Designing a minibinder against a DUF736 domain-containing protein

The target is a DUF736 domain-containing protein from Acetobacteraceae.

Target sequence: MHLGTFTRTENGFFGQITSFLMADDLAIIPNENRTSENAPDYRVLRGLDDDGTDVGCAWARQGERIGLWLAVMIDDPLFVRPLRVRLMPDRDSADSFRLVWNRPEWRHGPH

Starting binder sequence: GMEQVGRVLDRYIRLAREASAKYPDDEEFLAVARRHFFEAQDEVRALMAEAGPEEAREMRRVFYKTSHDAMAEIKRERAEAARQ

Backbone model:
Amino acid sequence: MHLGTFTRTENGFFGQITSFLMADDLAIIPNENRTSENAPDYRVLRGLDDDGTDVGCAWARQGERIGLWLAVMIDDPLFVRPLRVRLMPDRDSADSFRLVWNRPEWRHGPH
Amino acid sequence: GMEQVGRVLDRYIRLAREASAKYPDDEEFLAVARRHFFEAQDEVRALMAEAGPEEAREMRRVFYKTSHDAMAEIKRERAEAARQ
Repeated sequence: MHLGTFTRTENGFFGQITSFLMADDLAIIPNENRTSENAPDYRVLRGLDDDGTDVGCAWARQGERIGLWLAVMIDDPLFVRPLRVRLMPDRDSADSFRLVWNRPEWRHGPH
Repeated sequence: GMEQVGRVLDRYIRLAREASAKYPDDEEFLAVARRHFFEAQDEVRALMAEAGPEEAREMRRVFYKTSHDAMAEIKRERAEAARQ
């Protein structure tokens, strides 16, 4: 399920999310305060820039065929559980990304 | 203005607390609270559309920060009550 389109800049990824749970602008910006190797690479903020409300985080991943993508976790007090989504590259532009949600598959293999 | 954002927030928070008292089940509670939130969000967006850019930015900041913190508090209270 496609939840929105994002543009990559030198400052992060910026776009909109549209879903039953949240409909707003999101800024996915570098995490300046990584304290461990497991710390997220990005913060997810509700807003157009870095002064928005913290609503999640993301980790950079490298796909063999698709290149850079982000594992994104968005959480808000209005959610029963965190929303887990992927920021996937678009075919048409190096700077265009799509936010994609897949219903969890209970038969999915090892993590 | 900002006074109107305050009134929208007050109403949202009141409705969210009423839903919290009415629905012990988290899924039902949050479904109702989200509907109230989207209605408040639409109202604030309409106020922002009538304001200048600087005031609109402040309306946005206050609305999202205050509503987020209020719901987080309601959820903490619910979790505490559930442990009794």

All structures and binding outcomes here are computed, not measured.

The first design changes binder lysine 75 to isoleucine. Lys75 rests against target Pro77 and hydrogen bonds to the backbone of Pro77 and Phe79. The thing to know about this replacement is that it greatly weakens the predicted interaction relative to the template, meaning the best design so far. No reliable binding pose emerges, probably because an isoleucine side chain cannot donate hydrogen bonds. Lys75 stays.

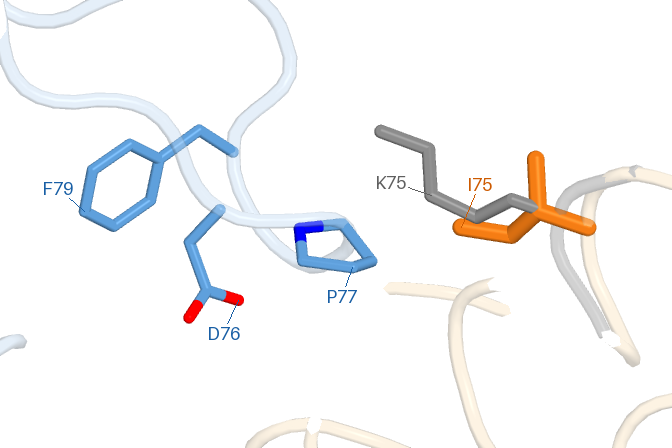
Lysine 75 to isoleucine near target Asp76, Pro77 and Phe79, with the old side chain gray, the new one orange and target residues blue. Dashes in these pictures mark polar contacts in a single prediction; the text counts only contacts that most of the models share.

Binder Ala72 also touches target Pro77. Changing alanine 72 to leucine is predicted to make a tighter binder than the template. Leucine keeps the contact and may cover the nonpolar proline ring more fully, while binder Arg57 gains a salt bridge to target Asp49. This design becomes the template.

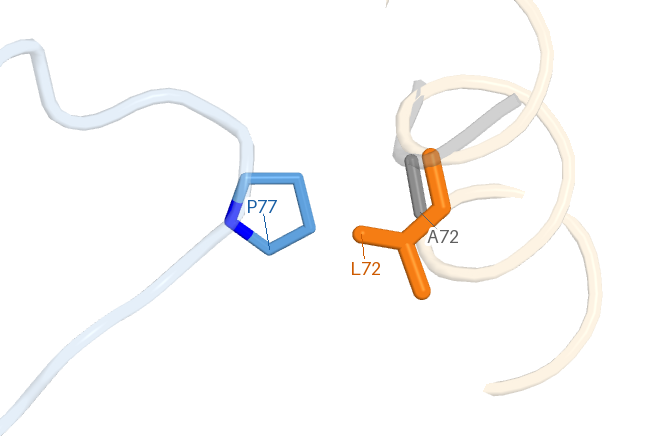
Alanine 72 to leucine beside target Pro77.

Next comes phenylalanine 37 to isoleucine, where the binder's ring lies against target Leu78. Note that this is expected to weaken the complex severely. The binder can no longer be placed with confidence, suggesting that a shorter, branched side chain cannot stand in for the broad ring. Phe37 stays.

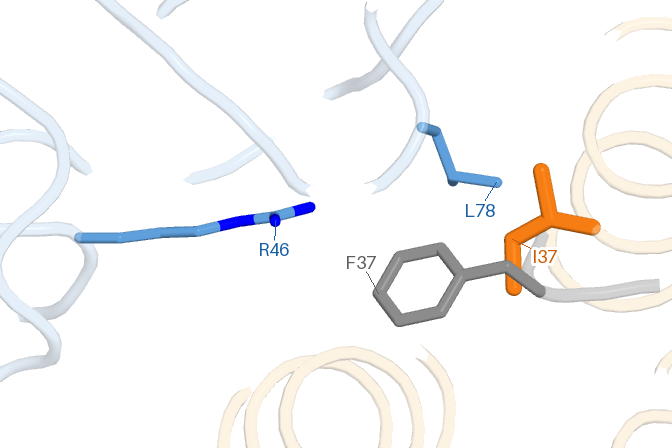
Phenylalanine 37 to isoleucine, with target Arg46 and Leu78.

The neighboring binder residue, Phe38, packs against target Phe20 and Met22. Should phenylalanine 38 be changed to isoleucine, recognition of the target is predicted to deteriorate. Isoleucine makes no lasting target contact, presumably for lack of reach, and is not kept.

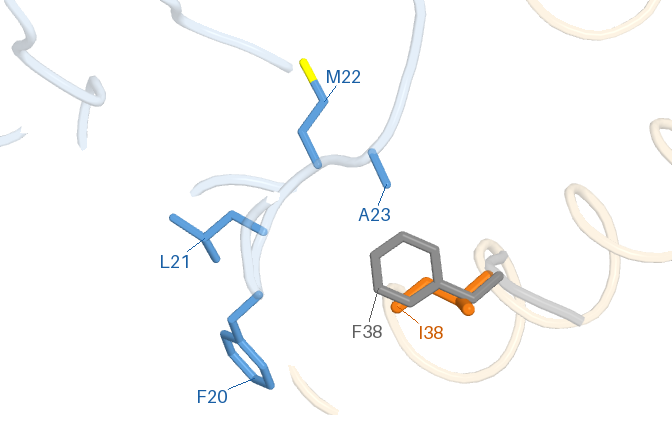
Phenylalanine 38 to isoleucine, with target Phe20, Leu21, Met22 and Ala23.

Binder Arg34 lies against target Leu21 and Leu78 and hydrogen bonds to the Leu78 backbone. With arginine 34 changed to tyrosine, computed affinity falls far below the template's. There is no dependable pose, perhaps because a rigid ring cannot copy arginine's combination of a flexible stalk for packing and a hydrogen-bonding tip. Arg34 remains.

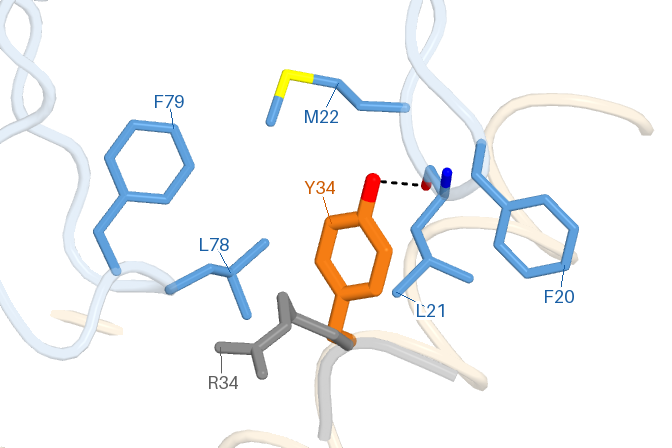
Arginine 34 to tyrosine, with target residues including Leu21 and Leu78.

Another design changes arginine 60 to lysine. In the template, Arg60 forms salt bridges with target Asp24 and Asp25. The thing to know here is that the modelled interaction becomes much weaker. Lysine keeps both bridges, so the local contacts do not explain the result, although binder Phe38 loses touch with target Met22. The template is unchanged.

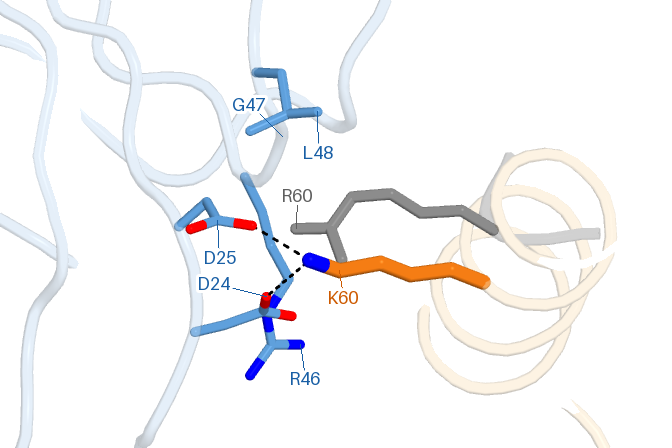
Arginine 60 to lysine, with target residues including Asp24, Asp25 and Leu48.

Changing arginine 34 to proline returns to the binder residue that meets target Leu21 and Leu78. The prediction is a far looser binder than the template. As with tyrosine, no trustworthy pose is found. Losing arginine's contacts is the likely shared cause, and proline may also distort the binder's second helix. The replacement is dropped.

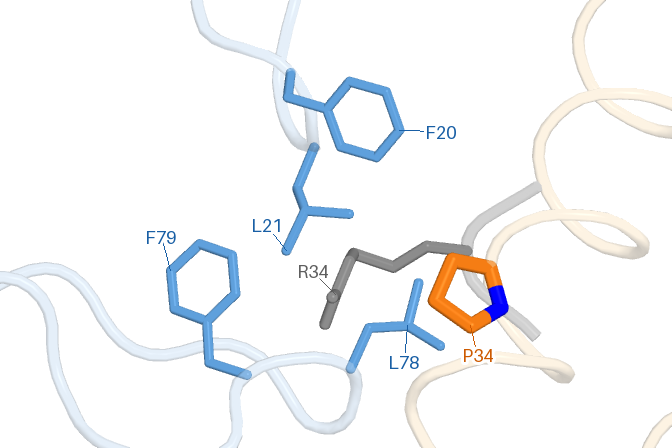
Arginine 34 to proline, with target Phe20, Leu21, Leu78 and Phe79.

Binder Tyr64 hydrogen bonds to target Asp24 and leans on both Asp24 and Arg46. Note that changing tyrosine 64 to asparagine is expected to strengthen the complex. Asparagine retains the hydrogen bond and the Arg46 contact but no longer packs against Asp24. A compact amide may fit among these charged groups more easily than a bulky ring. Asn64 joins Leu72 in the template.

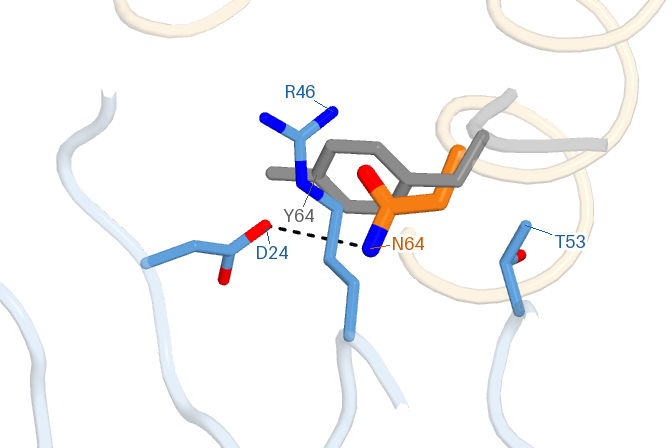
Tyrosine 64 to asparagine, with target Asp24, Arg46 and Thr53.

Binder Arg45 hydrogen bonds to the backbone of target Ala23 and forms a salt bridge with Asp24. Should arginine 45 be changed to valine, predicted recognition deteriorates sharply. Short, uncharged valine holds no steady contact with the target. Binder Gln41 also loses its bond to target Ala23, and binder Phe38 trades target Met22 for Leu21, suggesting that arginine helps position this stretch of helix. Arg45 stays.

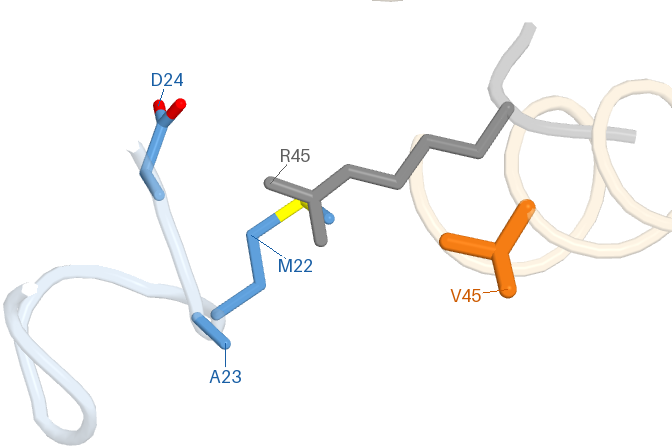
Arginine 45 to valine, with target Met22, Ala23 and Asp24.

Binder Gln41 hydrogen bonds to the backbone of target Ala23. With glutamine 41 changed to asparagine, computed affinity decreases relative to the template. Asparagine only grazes target Ala23 and Asp24, and binder Arg45 loses its salt bridge. The same amide on a chain one carbon shorter apparently cannot span the gap, and Gln41 is retained.

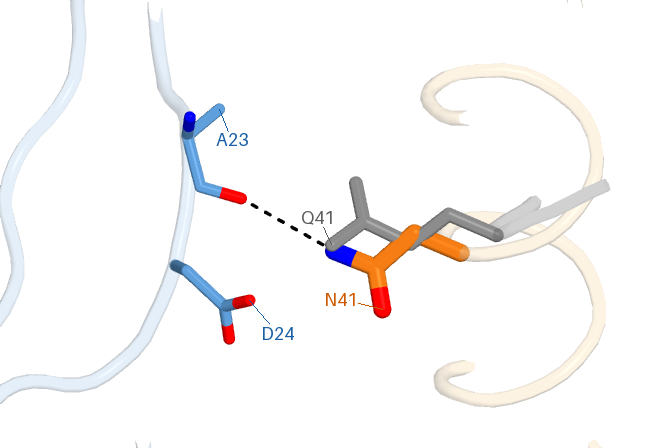
Glutamine 41 to asparagine, with target Ala23 and Asp24.

Binder Lys65 makes only glancing contact with target Thr53. The thing to know about changing lysine 65 to glutamine is that it strengthens the predicted interaction. Gln65 hydrogen bonds to Thr53 through both backbone and side chain. An amide can donate and accept hydrogen bonds, which plausibly suits a threonine partner. Gln65 enters the template.

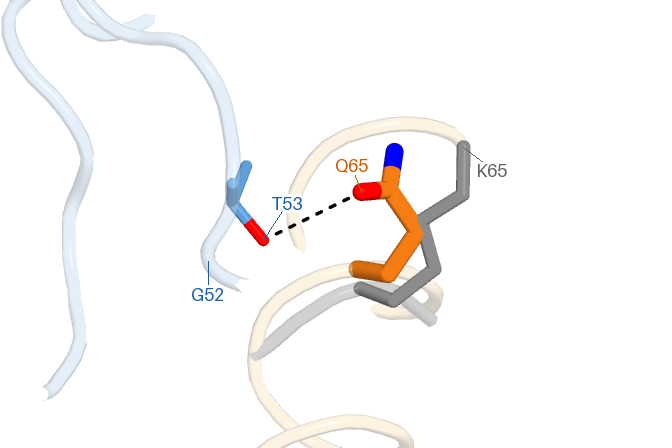
Lysine 65 to glutamine, with target Gly52 and Thr53.

Binder Ala33 just brushes target Leu78. Changing alanine 33 to tryptophan is predicted to give a much looser binder than the template. No convincing bound arrangement emerges. The large indole may have too little room here and crowd the packing around Leu78. Ala33 stays.

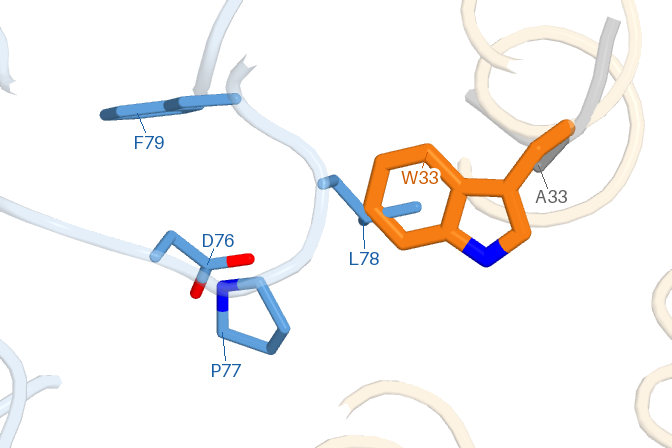
Alanine 33 to tryptophan, laid onto the template's pose, with target Asp76, Pro77, Leu78 and Phe79.

Binder Met71 sits against target Pro77 and Leu78. Note that changing methionine 71 to asparagine is expected to weaken the complex. Asparagine still touches both, but binder Lys75 loses its hydrogen bonds to the target backbone. A short polar side chain probably seats this nonpolar loop less well. Met71 remains.

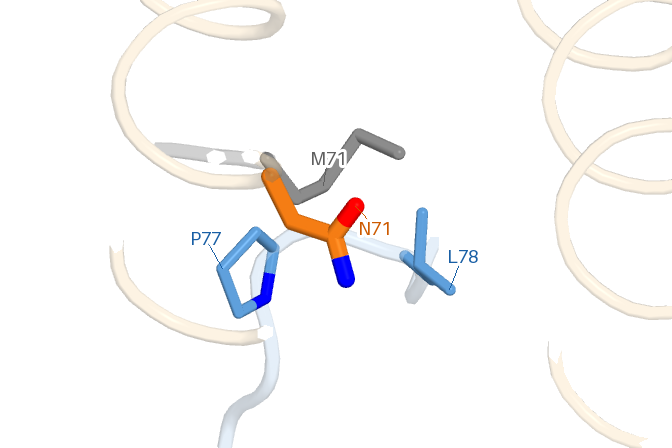
Methionine 71 to asparagine, with target Pro77 and Leu78.

In the current template, Arg60 pairs with target Asp24 and Asp25 and also touches Leu48. Should arginine 60 be changed to aspartate, recognition is predicted to deteriorate greatly. Aspartate finds no stable partner, binder Phe38 loses target Phe20, and binder Gln41 loses its bond to target Ala23. Charge repulsion likely contributes, but since lysine also fares badly, arginine's reach or shape may matter too. Arg60 stays.

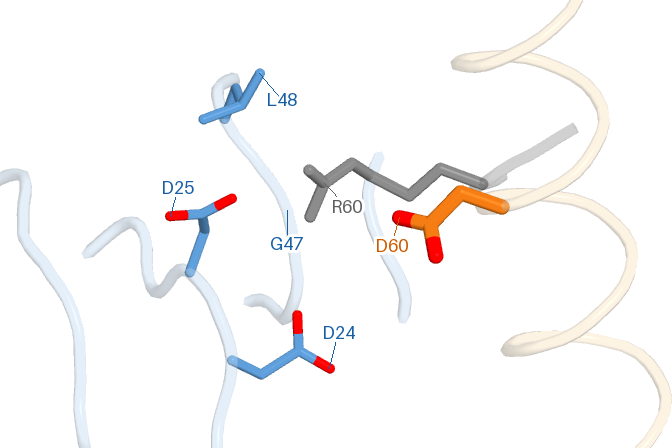
Arginine 60 to aspartate, with target Asp24, Asp25, Gly47 and Leu48.

Changing glutamine 41 to lysine revisits a binder residue that bonds to the backbone of target Ala23. Modelled affinity drops far below the template's. Lysine keeps that bond and adds a salt bridge to target Asp24, but binder Arg45 loses its bonds to both residues, and binder Phe38 loses target Met22. Lysine may be competing with Arg45, one helical turn away, for the same partners. It is not kept.

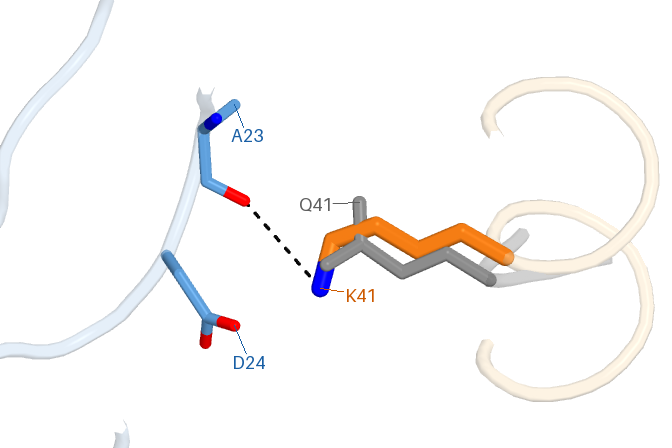
Glutamine 41 to lysine, with target Ala23 and Asp24.

Binder Ala70 has no consistent contact with the target. With alanine 70 changed to serine, computed affinity roughly matches the template's. Serine does not engage the target either, which probably explains why the added hydroxyl matters little. The template keeps alanine.

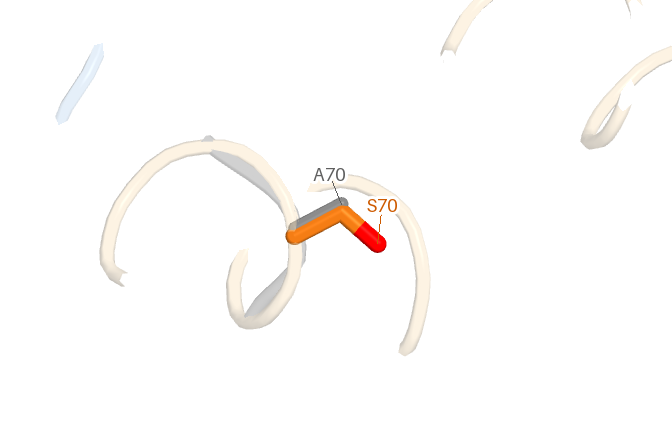
Alanine 70 to serine, with no target residue close enough to be drawn.

The best design overall carries alanine 72 to leucine, tyrosine 64 to asparagine and lysine 65 to glutamine. It is predicted to bind far better than the starting design, with a confidently modelled interface.

Final binder sequence: GMEQVGRVLDRYIRLAREASAKYPDDEEFLAVARRHFFEAQDEVRALMAEAGPEEAREMRRVFNQTSHDAMLEIKRERAEAARQ

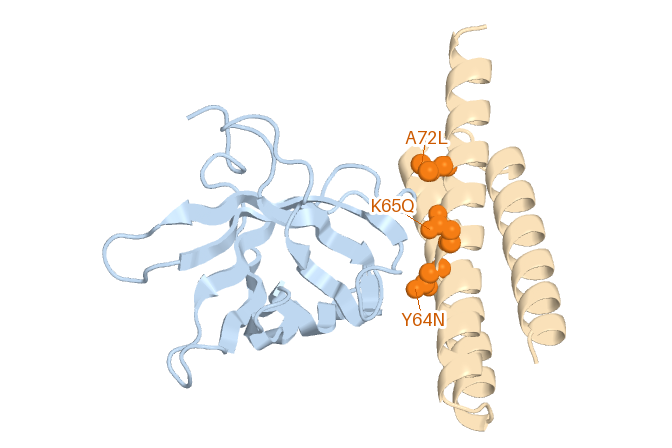
The final complex, with the target pale blue, the binder pale orange and the side chains that differ from the start as orange spheres.

The predictions favor a binder whose second and third helices cover the target's nonpolar patches with substantial side chains. Binder Leu30, Phe37, Met71 and Leu72 meet the target loop bearing Pro77, Leu78 and Val80, while binder Phe38 reaches target Phe20 and Met22. Long hydrogen-bond donors on the binder, namely Arg34, Gln41, Arg45 and Lys75, hold the nearby target backbone. Around target Asp24 and Asp25, the predictions favor arginine at binder positions 45 and 60. They also favor neutral amides at binder positions 64 and 65, facing target Asp24, Arg46 and Thr53.

On the binder, the predictions argue against trading the rings at 37 and 38 for isoleucine, shortening or removing the long donors, and placing a bulky residue at 33, a short polar one at 71 or an acid at 60. Even lysine is disfavored at 41 and 60, where it forms salt bridges, so a contact that is kept or gained has to be weighed against those lost elsewhere.